Target, the ribonuclease P protein component: MSTQKQQNTPNFKFPTKEKLKSRKLIGELFADGKSVSSYPVKLIYLPCSLQNTPLKVGVSVPKRNFKSAVDRNRIKRLLREGYRLNKHVIFNNIDKDFALLFLYLGKKMPDYAEIEKSVAEVLAKFYKKVNNEERI

Starting nanobody (VHH): QLQLVESGGGLVQAGGSMRLSCAASGTFSILEMGWHRQAPGKQRELVAKIFMVLPEYDDSVKGRFTISRDNTKNTVYLQMNSLKVEDTAVYYCAALPNTPERIIYWGQGTQVTVSS

Structure prediction before any mutation:
């Protein structure tokens, strides 16, 4: 439930409509997407037509680096939290719709501070590349 | 309707340090902040800027200057160390609000003079 002040408060929600679930679109991201990186996180992005959201966002942790599903799910939760808390800077300020996929490239279990920093950095790099506006 | 309030500046000996501050007034989220400088008889040039969390420096100041932001105060700082006479210039704060107009706002400038 939105209680108030979305105009004056940051949007920290990550509702189902913004979650990237489509196997086809994920495949297109890997095949044709562009990327930016801030180790240990890579962000793959692809412009696409979405119906009711500017972004659909997914997360991925390769099985080859983490055999435990519990460990992979923990890293996925950290990635989603990092996105959720940083999305407000860009969410309503992009001209096109995008599919986004955060990929964890590290081989060690991260802490949240490391993940949040890298997520904020790849979001900034993404926004800089797709926001072709006057800059200082 | 964004105003930039610069502080710091003045006279310093070569090898010394100085810190510039620039606060943006208003309720806008600020996408990018930074400094340009203009020495007498030269064109204005980028010194340092920070886009969201990403700093960028002119090659002439890398390793000597550090840019940082305090988003809770909409304030950007430039820590200048190992100052050289060549750093003498008027330093202009700049800010780009995260709005559709993408208008860059500039401060009035502050003089930094480095004596040998």
């Amino acid at each position: 439930m939105s209680t108030q002040k979305q105009q004056n408060t940051p949007n920290f929600k990550f509702p189902t409509k913004e979650k990237l679930k489509s196997r086809k679109l994920i495949g297109e991201l890997f095949a044709d997407g562009k990327s930016v990186s801030s180790y240990p996180v890579k962000l793959i992005y692809l412009p696409c037509s979405l119906q009711n959201t500017p972004l659909k966002v997914g997360v991925s942790v390769p099985k080859r680096n983490f055999k435990s599903a519990v460990d992979r799910n923990r890293i996925k939760r950290l990635l989603r939290e990092g996105y959720r808390l940083n999305k407000h800077v860009i969410f309503n300020n992009i001209d096109k719709d995008f599919a986004l996929l955060f990929l964890y490239l590290g081989k060690k279990m991260p802490d949240y501070a490391e993940i949040e920093k890298s997520v904020a950095e790849v979001l900034a790099k993404f926004y800089k590349k797709v926001n072709n506006e006057e800059r200082i | 309707q964004l105003q930039l309030v610069e502080s710091g500046g003045g006279l310093v000996q070569a090898g010394g340090s100085m810190r510039l501050s620039c606060a943006a007034s208003g309720t806008f989220s600020i996408l990018e902040m930074g400094w340009h400088r203009q020495a007498p008889g030269k064109q204005r040039e980028l010194v340092a800027k920070i886009f969201m969390v990403l700093p960028e420096y002119d090659d002439s100041v890398k390793g000597r200057f550090t840019i940082s932001r305090d988003n809770t105060k909409n304030t950007v700082y430039l820590q200048m160390n190992s100052l050289k006479v060549e750093d003498t210039a008027v330093y202009y704060c700049a800010a780009l609000p995260n709005t559709p107009e993408r208008i860059i706002y500039w401060g009035q400038g502050t003089q930094v003079t480095v004596s040998s």

The site comprised two helical stretches of the target, V89–I90 and A120–K128, and its C-terminal tail. Binder CDR2 residues F51 to L54 covered the helices, N98 hydrogen-bonded to target V89 and Y127, and binder E32, K49, A94, L96 and I104 surrounded the target's last residue, I136. Numbering is sequential along each chain and follows no antibody scheme. Nothing was assayed: all structures and binding effects were model predictions.

## Candidate 1: E32A/V53R

Put simply, E32A/V53R was predicted to make the binder stick much less tightly than the starting design. Binder E32 had hydrogen-bonded to the backbone of target I136, while V53 lay against target A120 and E121. The variant could not be placed reliably. Losing the bond or crowding the helix with arginine may have hurt, and neither mutation was kept.

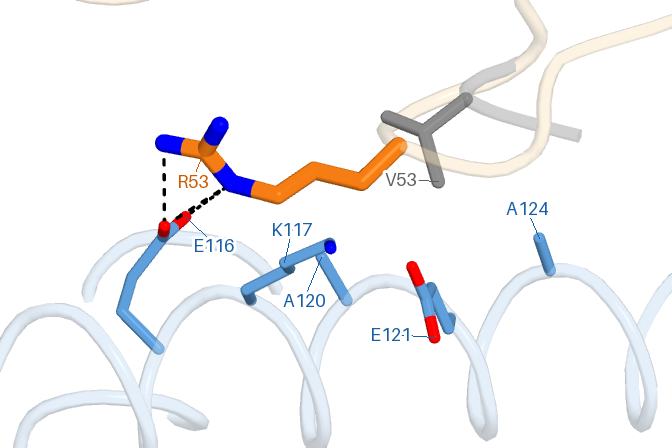
V53R near target A120 and E121, with the old side chain gray, the new one orange and target residues blue. Only one of the repeated predictions is pictured each time, with dashes for its possible hydrogen bonds; the discussion ignores those that don't recur across predictions.

## Candidate 2: F51W/L96I

The predicted binding outcome for F51W/L96I, against the running best, was a wash. Binder W51 kept the contacts with target Y127, K128 and R135 and added a hydrogen bond to the A124 backbone. Binder I96 reached target R135 as well as I136. The extra contacts brought no evident benefit, so the starting design stayed.

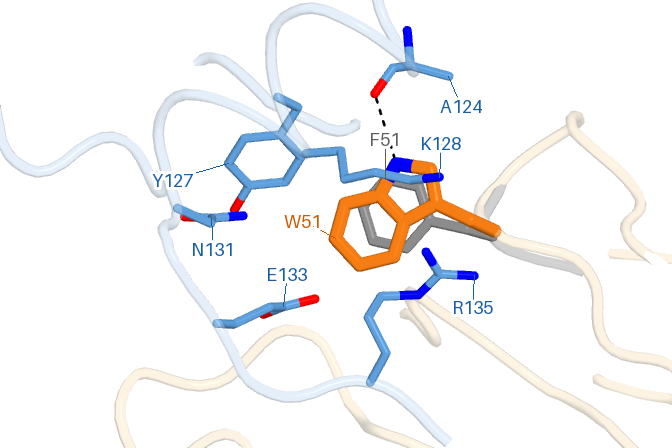
F51W beside target A124, Y127, K128 and R135.

## Candidate 3: F51E/L54D/N98D/I104M

Carrying F51E/L54D/N98D/I104M, the binder was severely impaired in predicted binding relative to the running best. No dependable pose emerged. Binder F51 and L54 had covered the target helix from E121 to K128. Burying carboxylates there was plausibly costly despite the nearby lysines, although the four mutations were not separated.

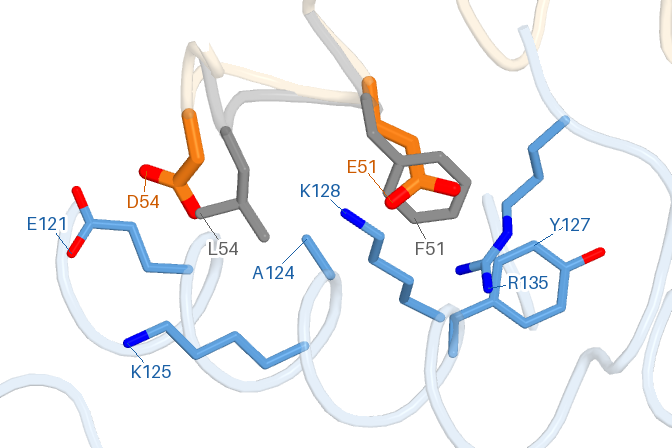
F51E/L54D near target E121, A124, K125 and Y127, with the variant laid onto the earlier design's pose.

## Candidate 4: E32A/M52F/E56D/N98R

In the model, E32A/M52F/E56D/N98R made the binder hold the target far less tightly. Binder M52 had nestled among target V89, I90, A124 and Y127, and binder E56 had formed a salt bridge with target K128. A rigid ring and a shorter acid might fit those places poorly, but without a trustworthy pose the cause remained open.

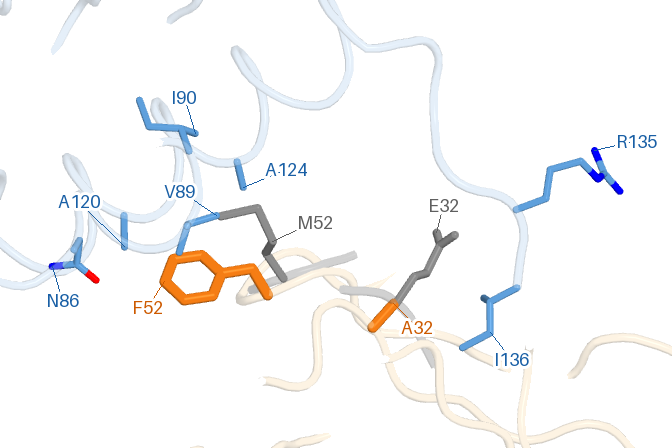
M52F and E32A with target V89, I90, A124 and I136.

## Candidate 5: G34R/F51Y

For G34R/F51Y, the computed outcome against the running best was a draw. Binder G34 had only grazed target I136, and R34 found no stable partner. In a shifted pose, binder Y51 kept target K128 but exchanged Y127 and R135 for N132. Binder E32 and K49 lost their hydrogen bonds to the tail, perhaps offset by binder R102 settling against target R135. Neither mutation was kept.

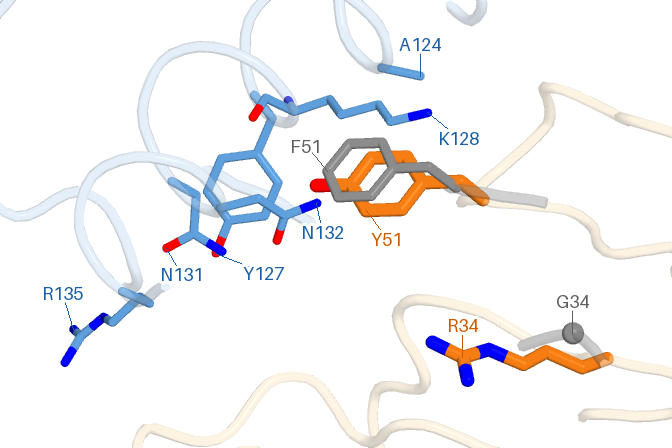
F51Y and G34R with target Y127, K128, N132 and R135.

## Candidate 6: N98D/I104R

With N98D/I104R, the binder was expected to bind far worse than the running best. Its placement was uncertain. Binder N98 had hydrogen-bonded to the backbone of target V89, and aspartate lacks the amide's donor group. Arginine at binder 104 also put a charge where isoleucine had met the hydrophobic target I136. Either could have contributed.

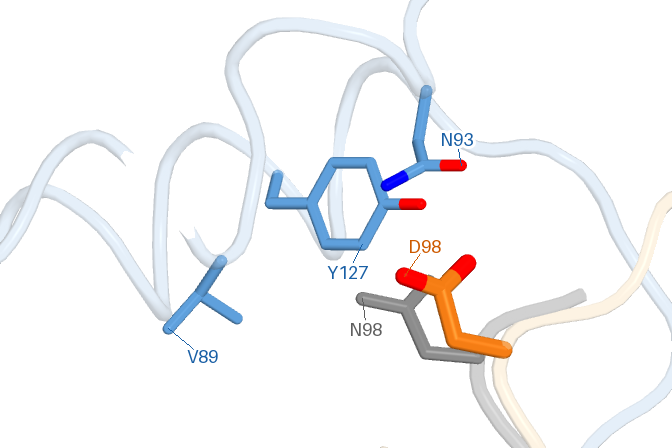
N98D near target V89, N93 and Y127, with the variant laid onto the earlier design's pose.

## Candidate 7: L31I/I104V

Put simply, L31I/I104V left the binder sticking about as before in the prediction. The pose moved, with binder residue 31 passing from target Y127 to V89, and binder V104 touching target R135 alongside I136. Both side chains remained aliphatic, which may explain the tolerance. The starting design remained the running best.

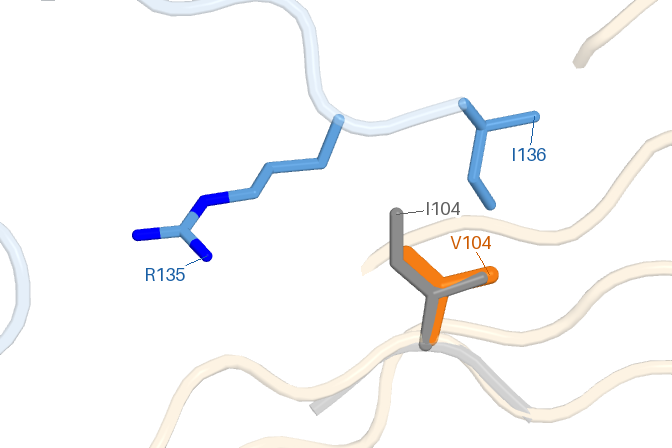
I104V beside target R135 and I136, with the old binder laid onto the new pose.

## Candidate 8: E32A/N98S

The predicted binding outcome for E32A/N98S, compared with the running best, was a gain. Binder A32 still touched target I136 but gave up the hydrogen bond. Binder S98 kept the bond to the target V89 backbone, lost the one to Y127, and used its own backbone to bond to target N93. The pose shifted, bringing binder F28, S29 and L31 onto target N8, H88 and V89, respectively. This wider CDR1 engagement may have helped, and both mutations were carried forward.

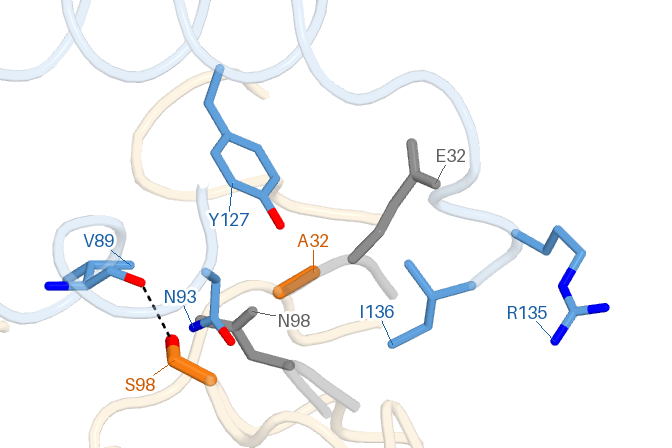
N98S and E32A with target V89, N93, Y127 and I136.

## Candidate 9: K49W/I104F

Carrying K49W/I104F, the binder was greatly impaired in modelled binding relative to the new running best. Both binder positions lay against target I136 before and after, so the contacts did little to explain the loss. Two added rings may have crowded the tail.

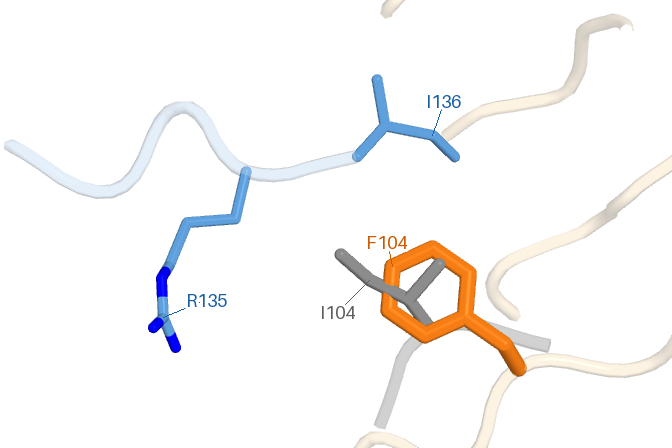
I104F beside target R135 and I136.

## Candidate 10: F51L/T99G

F51L/T99G was predicted to make the binder stick more tightly. Binder L51 retained target Y127 and K128 while dropping the ring's contacts with A124 and E134. Binder T99 had scarcely reached the target, whereas G99 took over from S98 the backbone hydrogen bond to target N93. A less bulky fit on the helix or a more flexible CDR3 could account for the gain. Both mutations joined the running best.

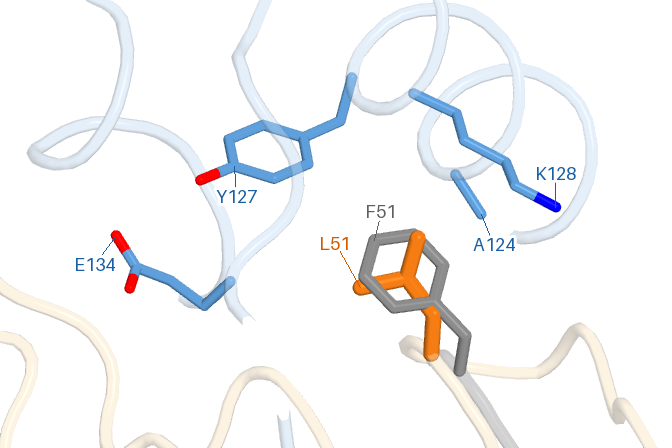
F51L with target A124, Y127, K128 and E134.

## Candidate 11: L51N/I104T

Against the running best, the computed outcome for L51N/I104T was a heavy loss. Binder N51 let go of target Y127 and K128 and only brushed A124. Binder T104 gained a hydrogen bond to the target R135 backbone, where isoleucine had made little contact. That bond apparently could not compensate for the lost hydrophobic cover on the helix.

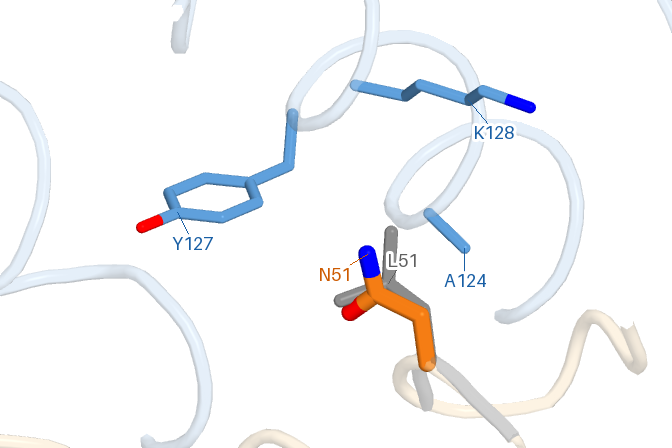
L51N beside target A124, Y127 and K128.

## Candidate 12: M33W/R102Y

With M33W/R102Y, the binder fell far below the running best in predicted binding. Binder R102 had formed salt bridges with target D95 and E134 and a hydrogen bond to the N93 backbone. Tyrosine bonded to target Y127 and N131 instead, and the missing charge pairs were a likely cost. Binder residue 33 hardly met the target in either form, though tryptophan might have disturbed the nanobody's own packing.

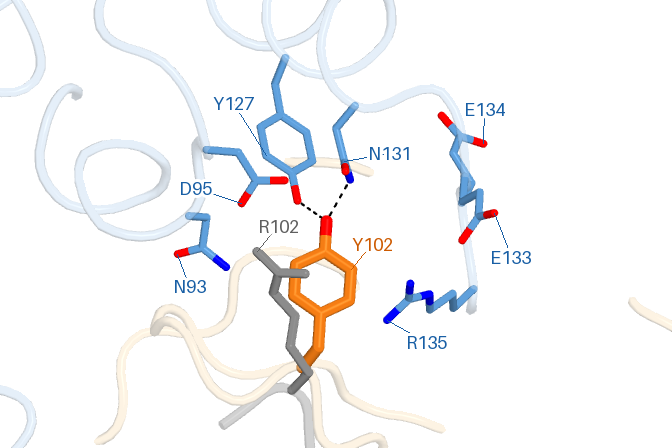
R102Y among target N93, D95, Y127, N131 and E134.

## Candidate 13: S29N/A94D

In short, S29N/A94D made the modelled binder stick much less tightly. Binder S29 had hydrogen-bonded to target H88 and, backbone to backbone, to N8. Asparagine merely rested against target P10 and H88. Binder D94 lost alanine's contact with target I136, and a charge probably suited that nonpolar spot poorly.

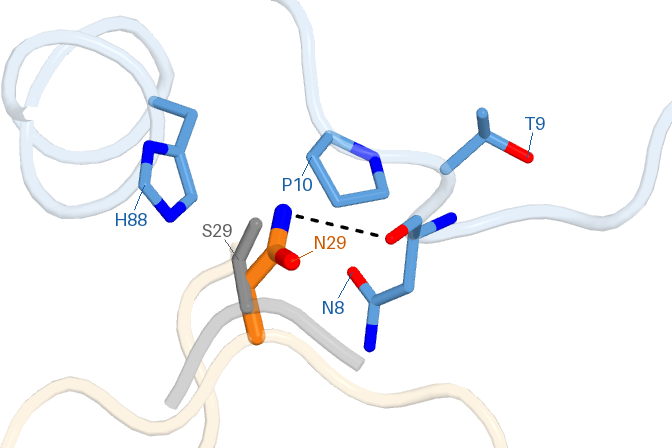
S29N near target N8, P10 and H88.

## Candidate 14: L31Y/S98D/P100K/I104F

The expected outcome for L31Y/S98D/P100K/I104F, relative to the running best, was a large loss of binding. Binder L31 and S98 had both lain against target V89, where extra bulk and charge may have been hard to accommodate. No credible pose was obtained, and no single mutation could be blamed.

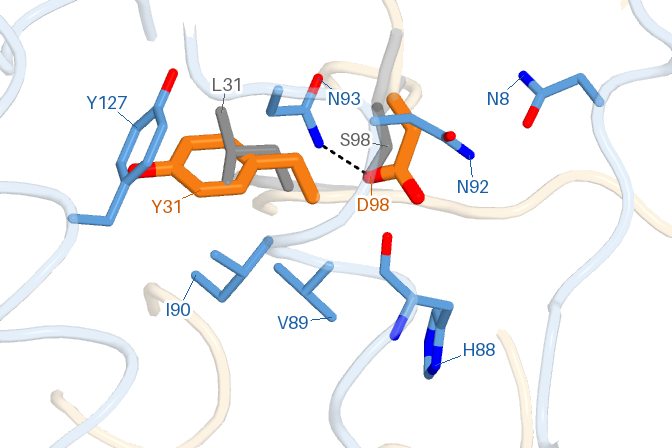
S98D and L31Y with target H88, V89, N93 and Y127.

## Candidate 15: F28S/G99V

Carrying F28S/G99V, the binder was impaired in predicted binding compared with the running best. Binder F28 had leaned on target Q7 and N8, while serine only skimmed N8. Binder V99 lost glycine's backbone hydrogen bond to target N93. Either loss might have mattered, and the pair was set aside.

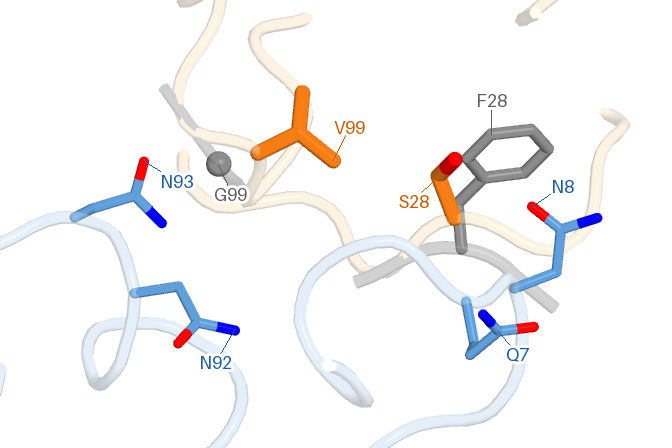
G99V and F28S with target Q7, N8 and N93.

## Candidate 16: S29T/A32E/S98N/G99V

Put simply, S29T/A32E/S98N/G99V was predicted to tighten the binder's hold. Binder T29 traded serine's hydrogen bonds for packing against target H88 and V89. The restored binder E32 bonded to the target I136 backbone and formed a salt bridge with R135. Binder V99 again lost the bond to target N93, but the restored N98 supplied one and also bonded to the backbones of target H88 and V89. That compensation may have made valine acceptable here. All four mutations were carried forward together.

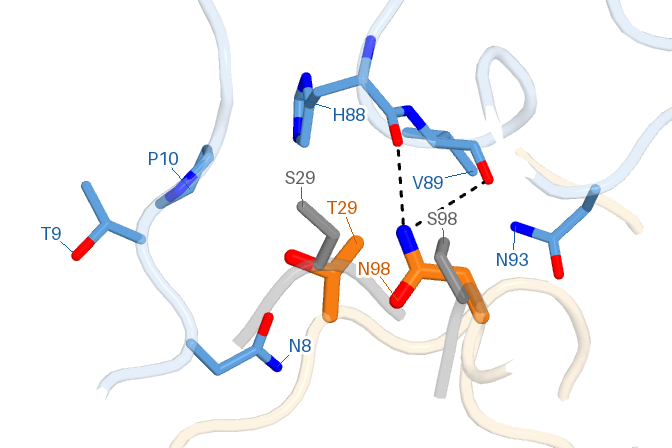
S98N and S29T with target N8, H88, V89 and N93.

## Candidate 17: L31I/I104H

The computed binding outcome for L31I/I104H, against the running best, was a loss. Binder I31 kept target V89 and Y127 and added N93. Binder H104 kept target E134 and I136, adding R135 and a hydrogen bond to the E134 backbone. However, binder E32 and N98 lost their bonds to target I136 and N93, respectively, which may have outweighed the additions.

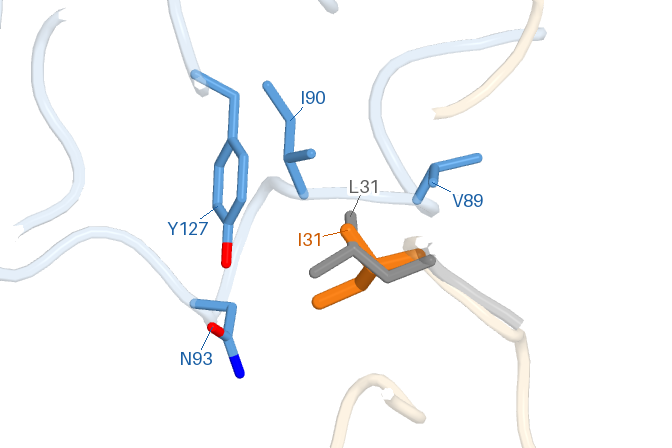
L31I among target V89, I90, N93 and Y127.

## The final design

Candidate 16 was the best overall: QLQLVESGGGLVQAGGSMRLSCAASGTFTILEMGWHRQAPGKQRELVAKILMVLPEYDDSVKGRFTISRDNTKNTVYLQMNSLKVEDTAVYYCAALPNVPERIIYWGQGTQVTVSS

Its predicted binding was far better than that of the starting design. With positions 32 and 98 back to their original residues, the net change was S29T/F51L/T99V.

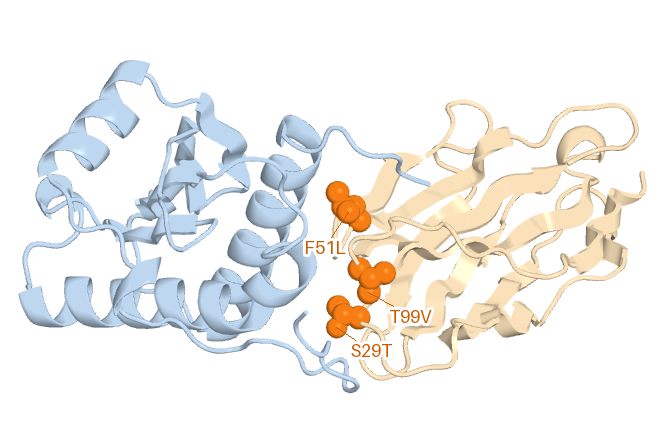
The final complex, with the target pale blue, the binder pale orange and the side chains that differ from the start as orange spheres.

## What the target wants

On the target helices, the predictions favored moderately sized hydrophobic side chains. Binder L31, L51, M52, V53 and L54 covered target V89 and the face from A120 to K128, flanked by binder T29 at target H88 and binder E56 paired with target K128. Binder position 51 tolerated aromatics, whereas candidates with asparagine or glutamate there fared badly.

Around target V89 and N93, the predictions favored a neutral hydrogen-bond donor, asparagine or serine, at binder 98 and arginine at 102. At the tail, they favored aliphatic binder A94, L96 and I104 around target I136, with binder E32 and K49 bonding to its backbone, although one improved design had alanine at 32.

The changes to avoid were charges at binder 53, 54, 94 or 98, arginine at 104, and rings at 49 or 104. Each came with other mutations, so these cautions are inferences. Added contacts alone did not reliably improve predicted binding.